The target is a minor tail protein from an unclassified Caudoviricetes virus, possibly a single domain of it.

Target sequence: MAALTTKVLSDDGSAPTLAAANATDTAQVGNGLNTFLVYRNTGSAGSATATITPPGKTSYGVNLPPKTITVPTSGEAWVPLRREYADETGRASITHAGAGLGDLKVAVVRVG

Starting minibinder: SSPAERYRRMKNARRRFLRRLEERMREFEEREERGEDLRELEEEFMEEMPKEAKEIWDLYAEAS

Backbone model:
Amino acid sequence: MAALTTKVLSDDGSAPTLAAANATDTAQVGNGLNTFLVYRNTGSAGSATATITPPGKTSYGVNLPPKTITVPTSGEAWVPLRREYADETGRASITHAGAGLGDLKVAVVRVG
Amino acid sequence: SSPAERYRRMKNARRRFLRRLEERMREFEEREERGEDLRELEEEFMEEMPKEAKEIWDLYAEAS
């Protein structure tokens, strides 16, 4: 498990870098509008998945549905981090799986 | 392209993103004050804005 560091796309920022995804990572959600998970799967072993499990419930009192993203080989995905994903410390919890996990790279990117 | 031109393009793309973010935050606030459901607006925003964020990222990557 690792706490992913937010890379800010600012006027003064350098190019963000991707890091190897762990089986479980966390990411700061921020305001829920301008922060994104960025994935690349650079290997050929197979697809990888990312699943975000929100801690709360819907307005109907039901557990919030998990958000699952599949990143195929040679694929890329941008996943917005929503306020509903944040726990009491402001962080989302993400689990990673699949044959491509060993080749999955991730970054947390904020615009602003 | 030149470093200066790339920097300008990156700044313009980032400024465009932030302007649209501000507009959507204002619209969220207005609908919330009227007691309206925000789901449709949120879904539209979440589909659109990752594409714009990727555009900014790509300009950074070209710079590197």
């Amino acid at each position: 498990m690792a706490a992913l560091t937010t890379k800010v796309l600012s006027d003064d920022g350098s190019a963000p870098t991707l890091a190897a995804a762990n089986a479980t990572d966390t990411a700061q959600v921020g305001n829920g509008l301008n922060t994104f998970l960025v994935y690349r799967n650079t290997g050929s072993a197979g697809s990888a998945t990312a699943t975000i499990t929100p801690p709360g419930k819907t307005s109907y009192g039901v557990n919030l549905p998990p958000k699952t993203i599949t990143v195929p080989t040679s694929g890329e995905a941008w996943v917005p981090l929503r306020r509903e994903y944040a726990d009491e410390t402001g962080r989302a919890s993400i689990t990673h799986a699949g044959a491509g996990l060993g080749d999955l790279k991730v970054a947390v990117v904020r615009v602003g | 392209s030149s470093p200066a031109e790339r920097y300008r393009r990156m700044k313009n793309a980032r400024r465009r993103f932030l302007r649209r973010l501000e507009e959507r935050m204002r619209e969220f606030e207005e609908r919330e004050e009227r007691g309206e459901d925000l789901r449709e607006l949120e879904e539209e925003f979440m589909e659109e804005m990752p594409k714009e964020a990727k555009e900014i990222w790509d300009l950074y990557a070209e710079a590197s």

All structures here are computed, and the binding outcomes are drawn from those models, not from measurement.

The first variant is M46→A. In the binder's second helix, M46 rests against target L33, P80 and R82. Predicted binding moves neither up nor down, so the starting design remains the parent sequence. Alanine reaches only P80, while binder E42 gains a salt bridge to target R83 and binder R39 approaches the like-charged target R82. The long methionine appears dispensable.

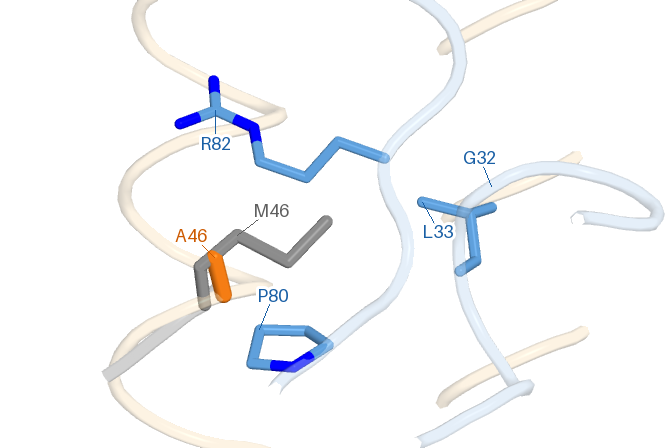
M46→A beside target G32, L33, P80 and R82, with the old side chain in gray, the new one in orange and target residues in blue. In every panel, a dashed line is a polar contact in that particular model; the description keeps to bonds found in a majority of the models.

Farther along that helix, I56→D replaces an isoleucine that touches target L9. Following this mutation, the complex shows impaired binding in the prediction, and the parent is kept. The variant cannot be placed reliably on the target, probably because a carboxylate is costly to bury against leucine.

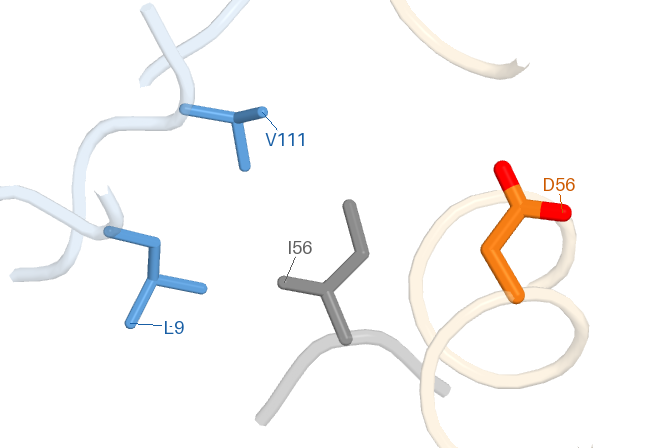
I56→D, overlaid on the parent's pose, with target L9 and V111.

L18→I/K54→L alters both helices. Binder L18, in the first, touches target V111, while K54 lies against target W78 and forms a salt bridge with E76. The predicted effect on binding is detrimental, and the pair is dropped. No dependable binding mode emerges, so the branched isoleucine and the removal of lysine's charge cannot be judged separately.

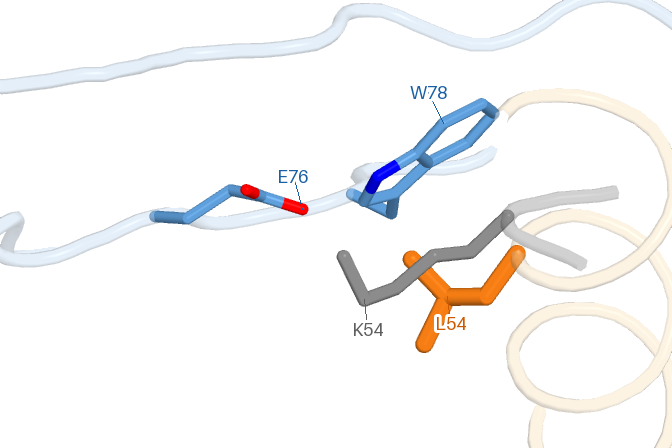
K54→L, overlaid on the parent's pose, with target E76 and W78.

Consider W57→L, at a tryptophan that spans target P16, L18, W78 and V109. It hurts predicted binding and is discarded. The binder's placement becomes uncertain. Leucine is hydrophobic too, but it is presumably too small to cover the surface that the broad indole ring does.

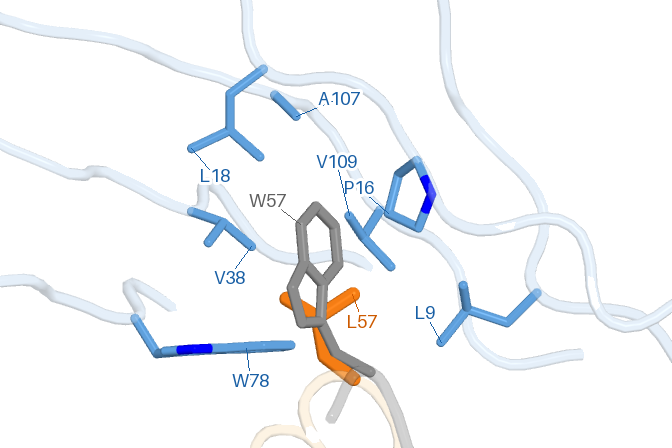
W57→L among target L9, P16, L18, V38, W78, A107 and V109.

P50→A removes a proline within the second helix that contacts target F36 and P80. Judged against the parent, the predicted effect is a large improvement, and this variant becomes the parent sequence. Alanine keeps only the F36 contact. Elsewhere, binder E32 pairs with target R83, and binder R39 forms a salt bridge with target E84 and a backbone hydrogen bond with R82. Proline cannot donate a helical hydrogen bond, so alanine may let the helix settle into a better shape.

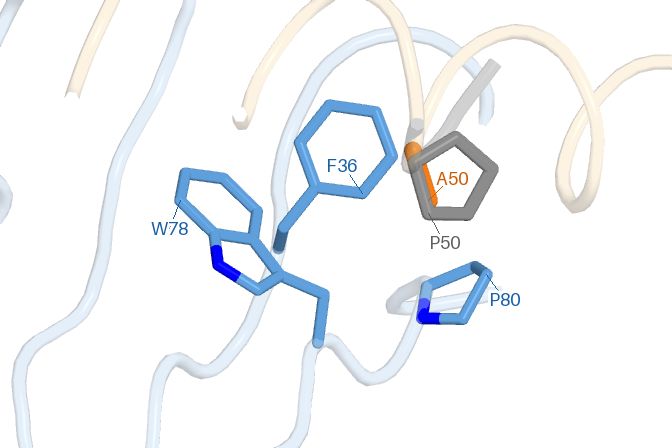
P50→A beside target F36, W78 and P80.

I56→V shortens the side chain facing target L9 by one carbon. With it, the modelled association seems to deteriorate, so isoleucine stays. Valine still touches L9, and binder M10 and Y60 gain contacts with target G13 and S10, respectively, but binder L18 loses target V111. A shorter side chain may fill this hydrophobic spot less well.

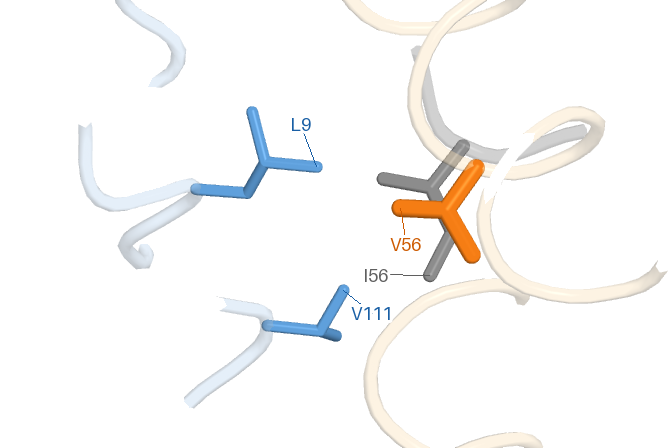
I56→V beside target L9 and V111.

In R39→A/F45→W, the arginine is the one engaging target R82 and E84, and the phenylalanine lies against target L33. Predicted binding moves downward, and neither mutation is kept. A39 retains the backbone hydrogen bond and sheds the like-charge encounter with R82, but gives up the E84 salt bridge. W45 holds L33 and adds a hydrogen bond to its backbone. Either the lost ion pair or the added bulk could be responsible.

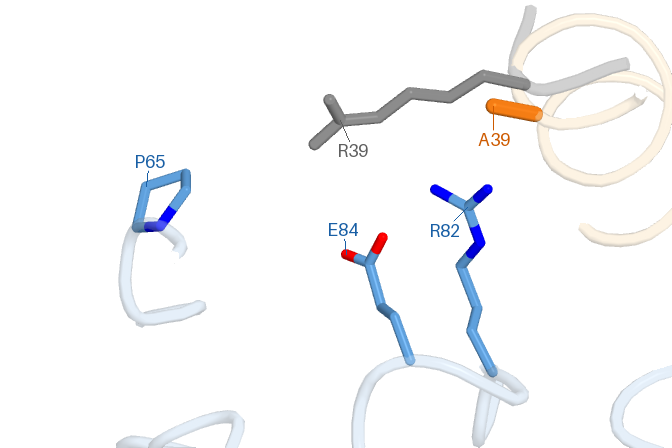
R39→A near target P65, R82 and E84.

L21→P changes a first-helix leucine that touches target L33 and N34. The resulting complex shows severely impaired binding in the model and is set aside. Proline keeps only L33. Despite some new contacts from the second helix, binder L18 and F28 lose their partners, and binder Y7 loses its hydrogen bond to the backbone of target D11. Losses so widely spread suggest that proline distorts the first helix.

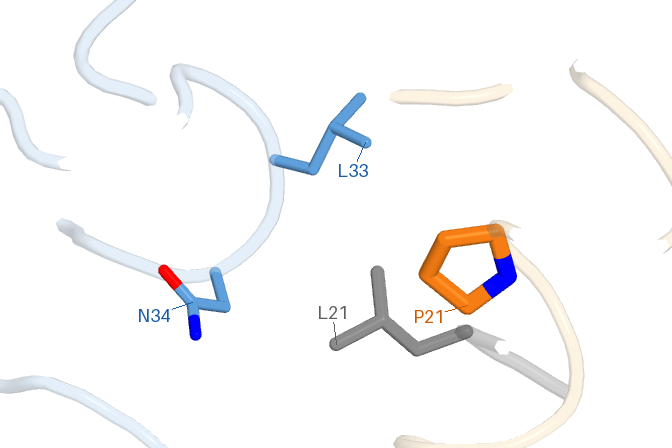
L21→P beside target L33 and N34.

E32→A/S64→V replaces the glutamate paired with target R83 and the terminal serine, which has no stable partner. The effect on predicted binding is strongly detrimental, and the parent stands. Neither new residue makes a lasting contact. The missing salt bridge may contribute, but the contacts do not readily explain so large a drop.

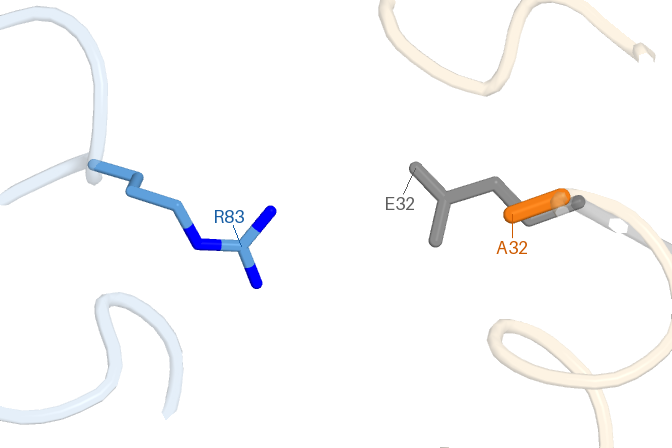
E32→A near target R83.

Now take M46→A/A53→F. In the current parent, M46 touches target G32, L33, F36 and P80, and A53 faces target F36 and W78. The pair helps predicted binding and is carried forward. A46 retains only P80, but F53 extends across the target's strands to F36, V38, W78, V109 and V111. Binder M49 also reaches target L33, and the gain comes despite the loss of E32's salt bridge. Filling the hydrophobic surface with a ring is the likely benefit, since M46→A was neutral in an earlier background, although A53→F is not tested alone.

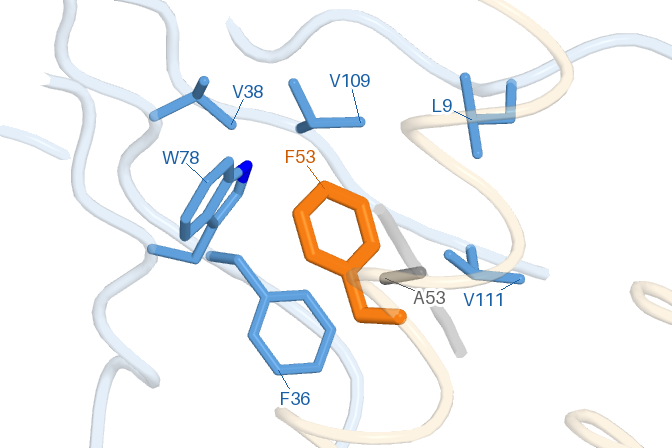
A53→F among target L9, F36, V38, W78, V109 and V111.

I56→L exchanges one isomer for another where isoleucine only grazes target L9 and V111. Relative to the parent, the computed effect is an improvement, and leucine is adopted. It sits firmly against both residues, while binder W57 gains target L9 and binder M49 gains target F36. Leucine branches farther from the backbone, which probably puts its methyl groups where this surface can meet them.

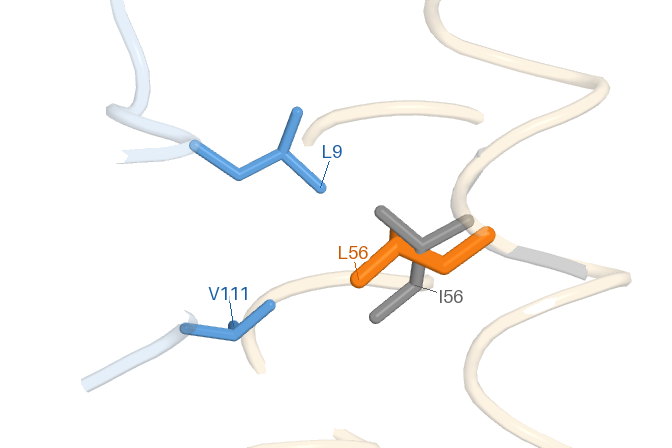
I56→L beside target L9 and V111.

R14→D/F53→S changes separate parts of the interface. In the first helix, R14 hydrogen-bonds to the backbone of target L9 and lies along S10 and D11, while F53 covers the patch around target F36 and W78. With these mutations, the predicted association deteriorates sharply, and both are rejected. The model finds no trustworthy arrangement. Aspartate could repel D11, and serine would leave the hydrophobic patch uncovered, but their shares are unknown.

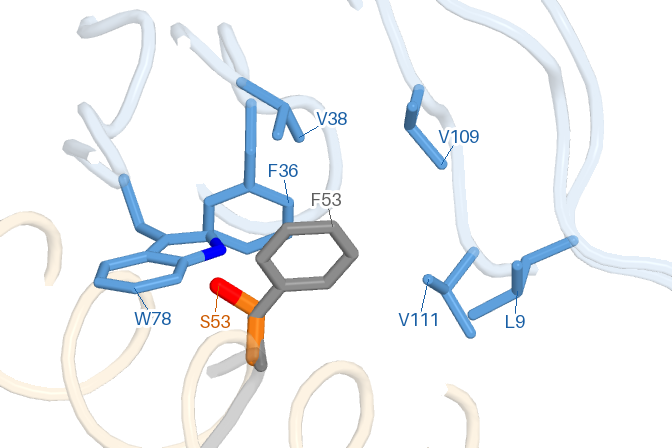
F53→S, overlaid on the parent's pose, with target L9, F36, V38, W78, V109 and V111.

K54→I replaces a lysine that by now touches only target W78. Predicted binding shows no clear shift, and the parent keeps its lysine. Isoleucine maintains the contact, though binder W57 loses its own with W78. A stretch of hydrocarbon seems sufficient here, with no need for the charge.

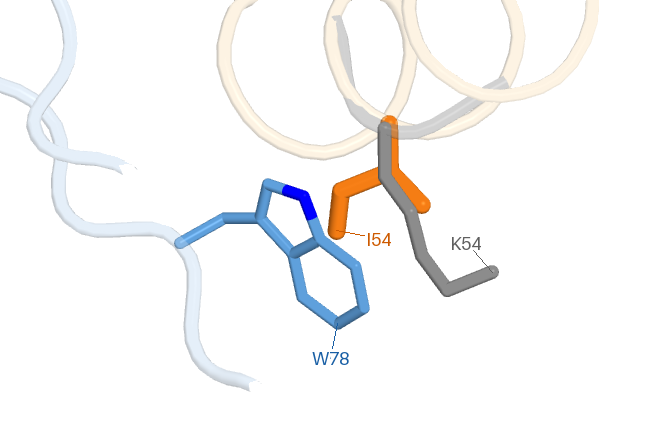
K54→I beside target W78.

L56→W enlarges the residue lying against target L9 and V111. Following the mutation, the complex shows greatly impaired binding in the prediction, so leucine remains. Tryptophan touches only L9. Binder R14 loses its hydrogen bond to that residue's backbone, and binder M49 and Y60 lose target F36 and S10, respectively, although E32 regains its salt bridge. The ring is probably too bulky and displaces its neighbors.

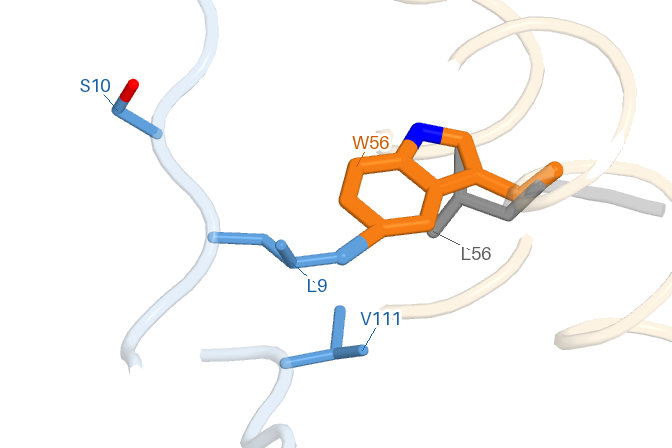
L56→W beside target L9, S10 and V111.

R24→F alters a first-helix arginine that just brushes target L33. Its predicted effect on binding is highly detrimental, and it is not retained. Phenylalanine finds no stable partner, while binder Y7, R14 and M25 lose contacts with target D11, S10 and N31, respectively. The helix may shift, but the local contacts do not explain why such a peripheral position matters so much.

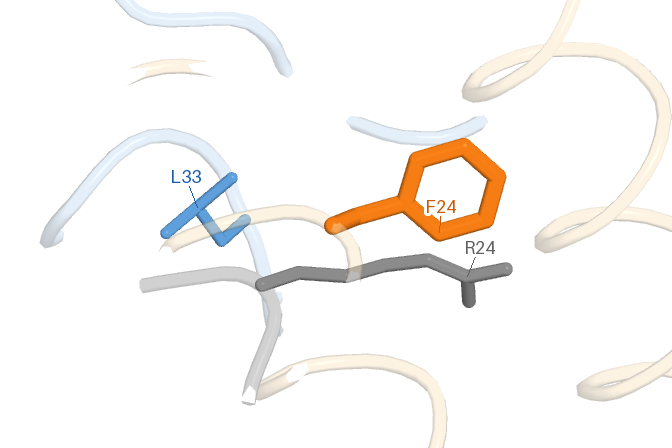
R24→F near target L33.

Turn to M10→S/R14→I, where M10 touches target G13 and R14 engages target L9, S10 and D11. The pair hurts predicted binding and is dropped. Serine makes no lasting contact. Isoleucine still lies along S10 and D11 but cannot replace arginine's hydrogen bond to the L9 backbone, and binder Y7 loses its bond to D11. This loop probably favors polar partners, though the loss of methionine may also count.

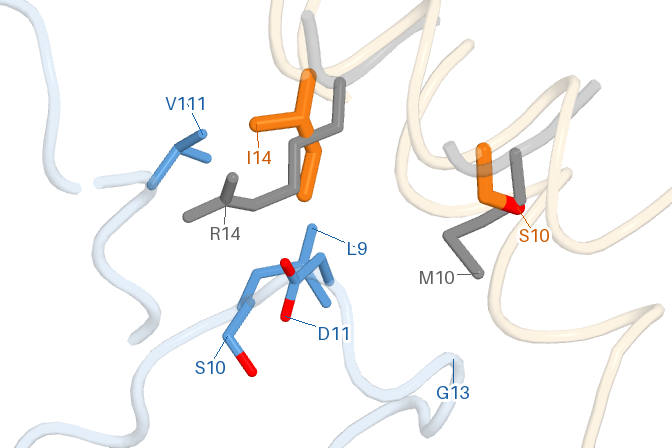
M10→S/R14→I near target L9, S10, D11, G13 and V111.

F28→L/A63→V acts at opposite ends of the interface: F28 rests on target R83, and A63 lightly touches target G13. Against the parent, the modelled effect is an improvement, and both mutations are kept. L28 contacts target L33 instead, and V63 meets G13 more fully. Binder E42 and E43 form salt bridges with target R83 and R82, respectively, and binder S64 hydrogen-bonds to the G13 backbone. Both ends appear better seated, but neither mutation can be credited alone.

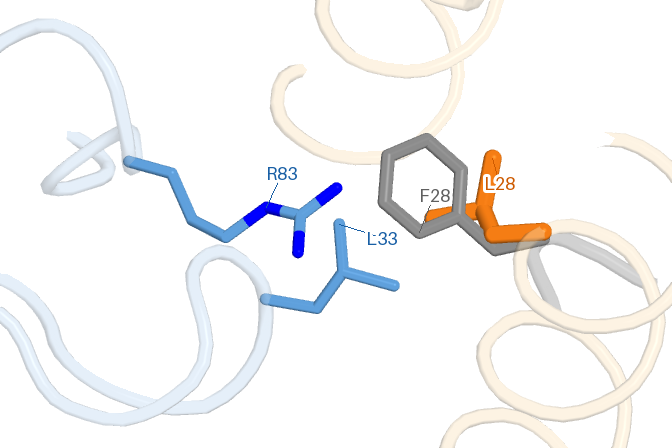
F28→L beside target L33 and R83.

F45→H puts a smaller, more polar ring where phenylalanine touches target L33. With this mutation, the predicted association seems to hold, and the parent is unchanged. Histidine preserves the contact, while binder E42 switches its salt bridge from target R83 to R82. The position apparently tolerates some polarity.

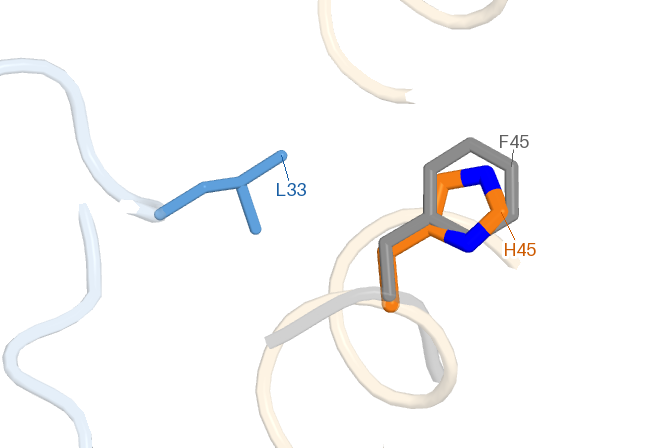
F45→H beside target L33.

Y60→S/S64→M changes the end of the binder. Y60 lies along target L9, S10, G13 and S14 and hydrogen-bonds to the S10 backbone, while S64 bonds to the backbone of target G13 and A15. The direction of predicted binding is downward, and the pair is discarded. S60 touches only A15, M64 has no steady partner, and binder W57 loses target L9. Both mutations remove hydrogen bonds to the same loop, so either may weaken the modelled grip.

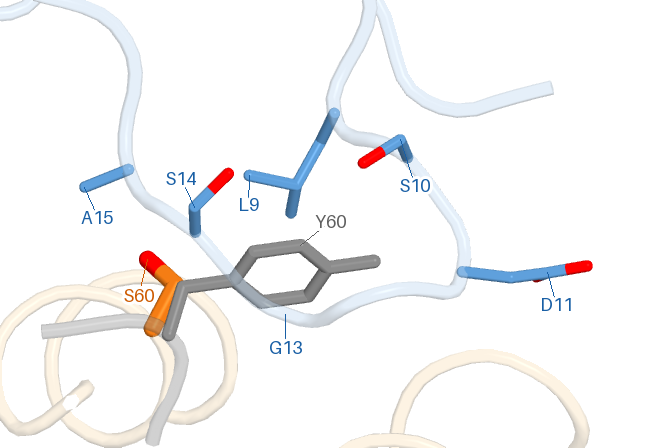
Y60→S beside target L9, S10, D11, G13, S14 and A15.

The best design carries F28→L/M46→A/P50→A/A53→F/I56→L/A63→V. It is predicted to bind far better than the starting design, with a confidently modelled interface.

Final sequence: SSPAERYRRMKNARRRFLRRLEERMRELEEREERGEDLRELEEEFAEEMAKEFKELWDLYAEVS

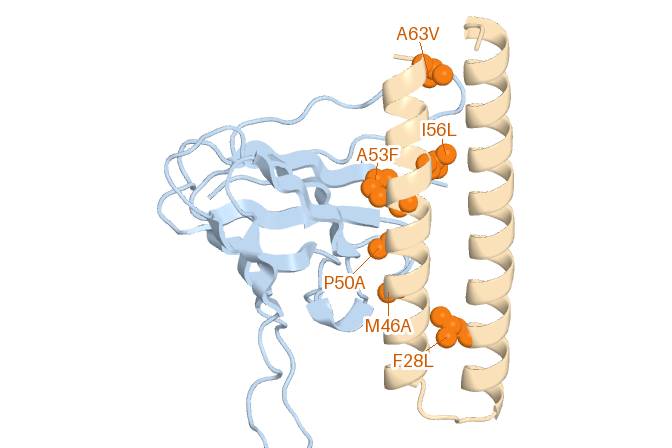
The final complex, with the target in pale blue, the binder in pale orange and the side chains that differ from the start as orange spheres.

For this target, the predictions favor a hydrophobic center on the binder's second helix. Aromatic F53 and W57 cover the target's strands around F36, V38, W78 and V109, with alanines at binder positions 46 and 50 beside target P80. At binder position 56, leucine best fits target L9 and V111, while valine, aspartate and tryptophan all fare poorly. Binder F17, L18, L21, M25 and L28 extend the nonpolar face across target V111, F36 and L33.

At the edges, the models favor hydrogen bonds from binder Y7, R14, Y60 and S64 to the backbone of the target loop from L9 to A15, and place binder E42 and E43 opposite target R83 and R82. Binder positions 45 and 54 allow some variation. The predictions argue against proline within either helix, shrinking the central aromatic residues, removing the loop's hydrogen-bond partners and replacing binder R24 with phenylalanine.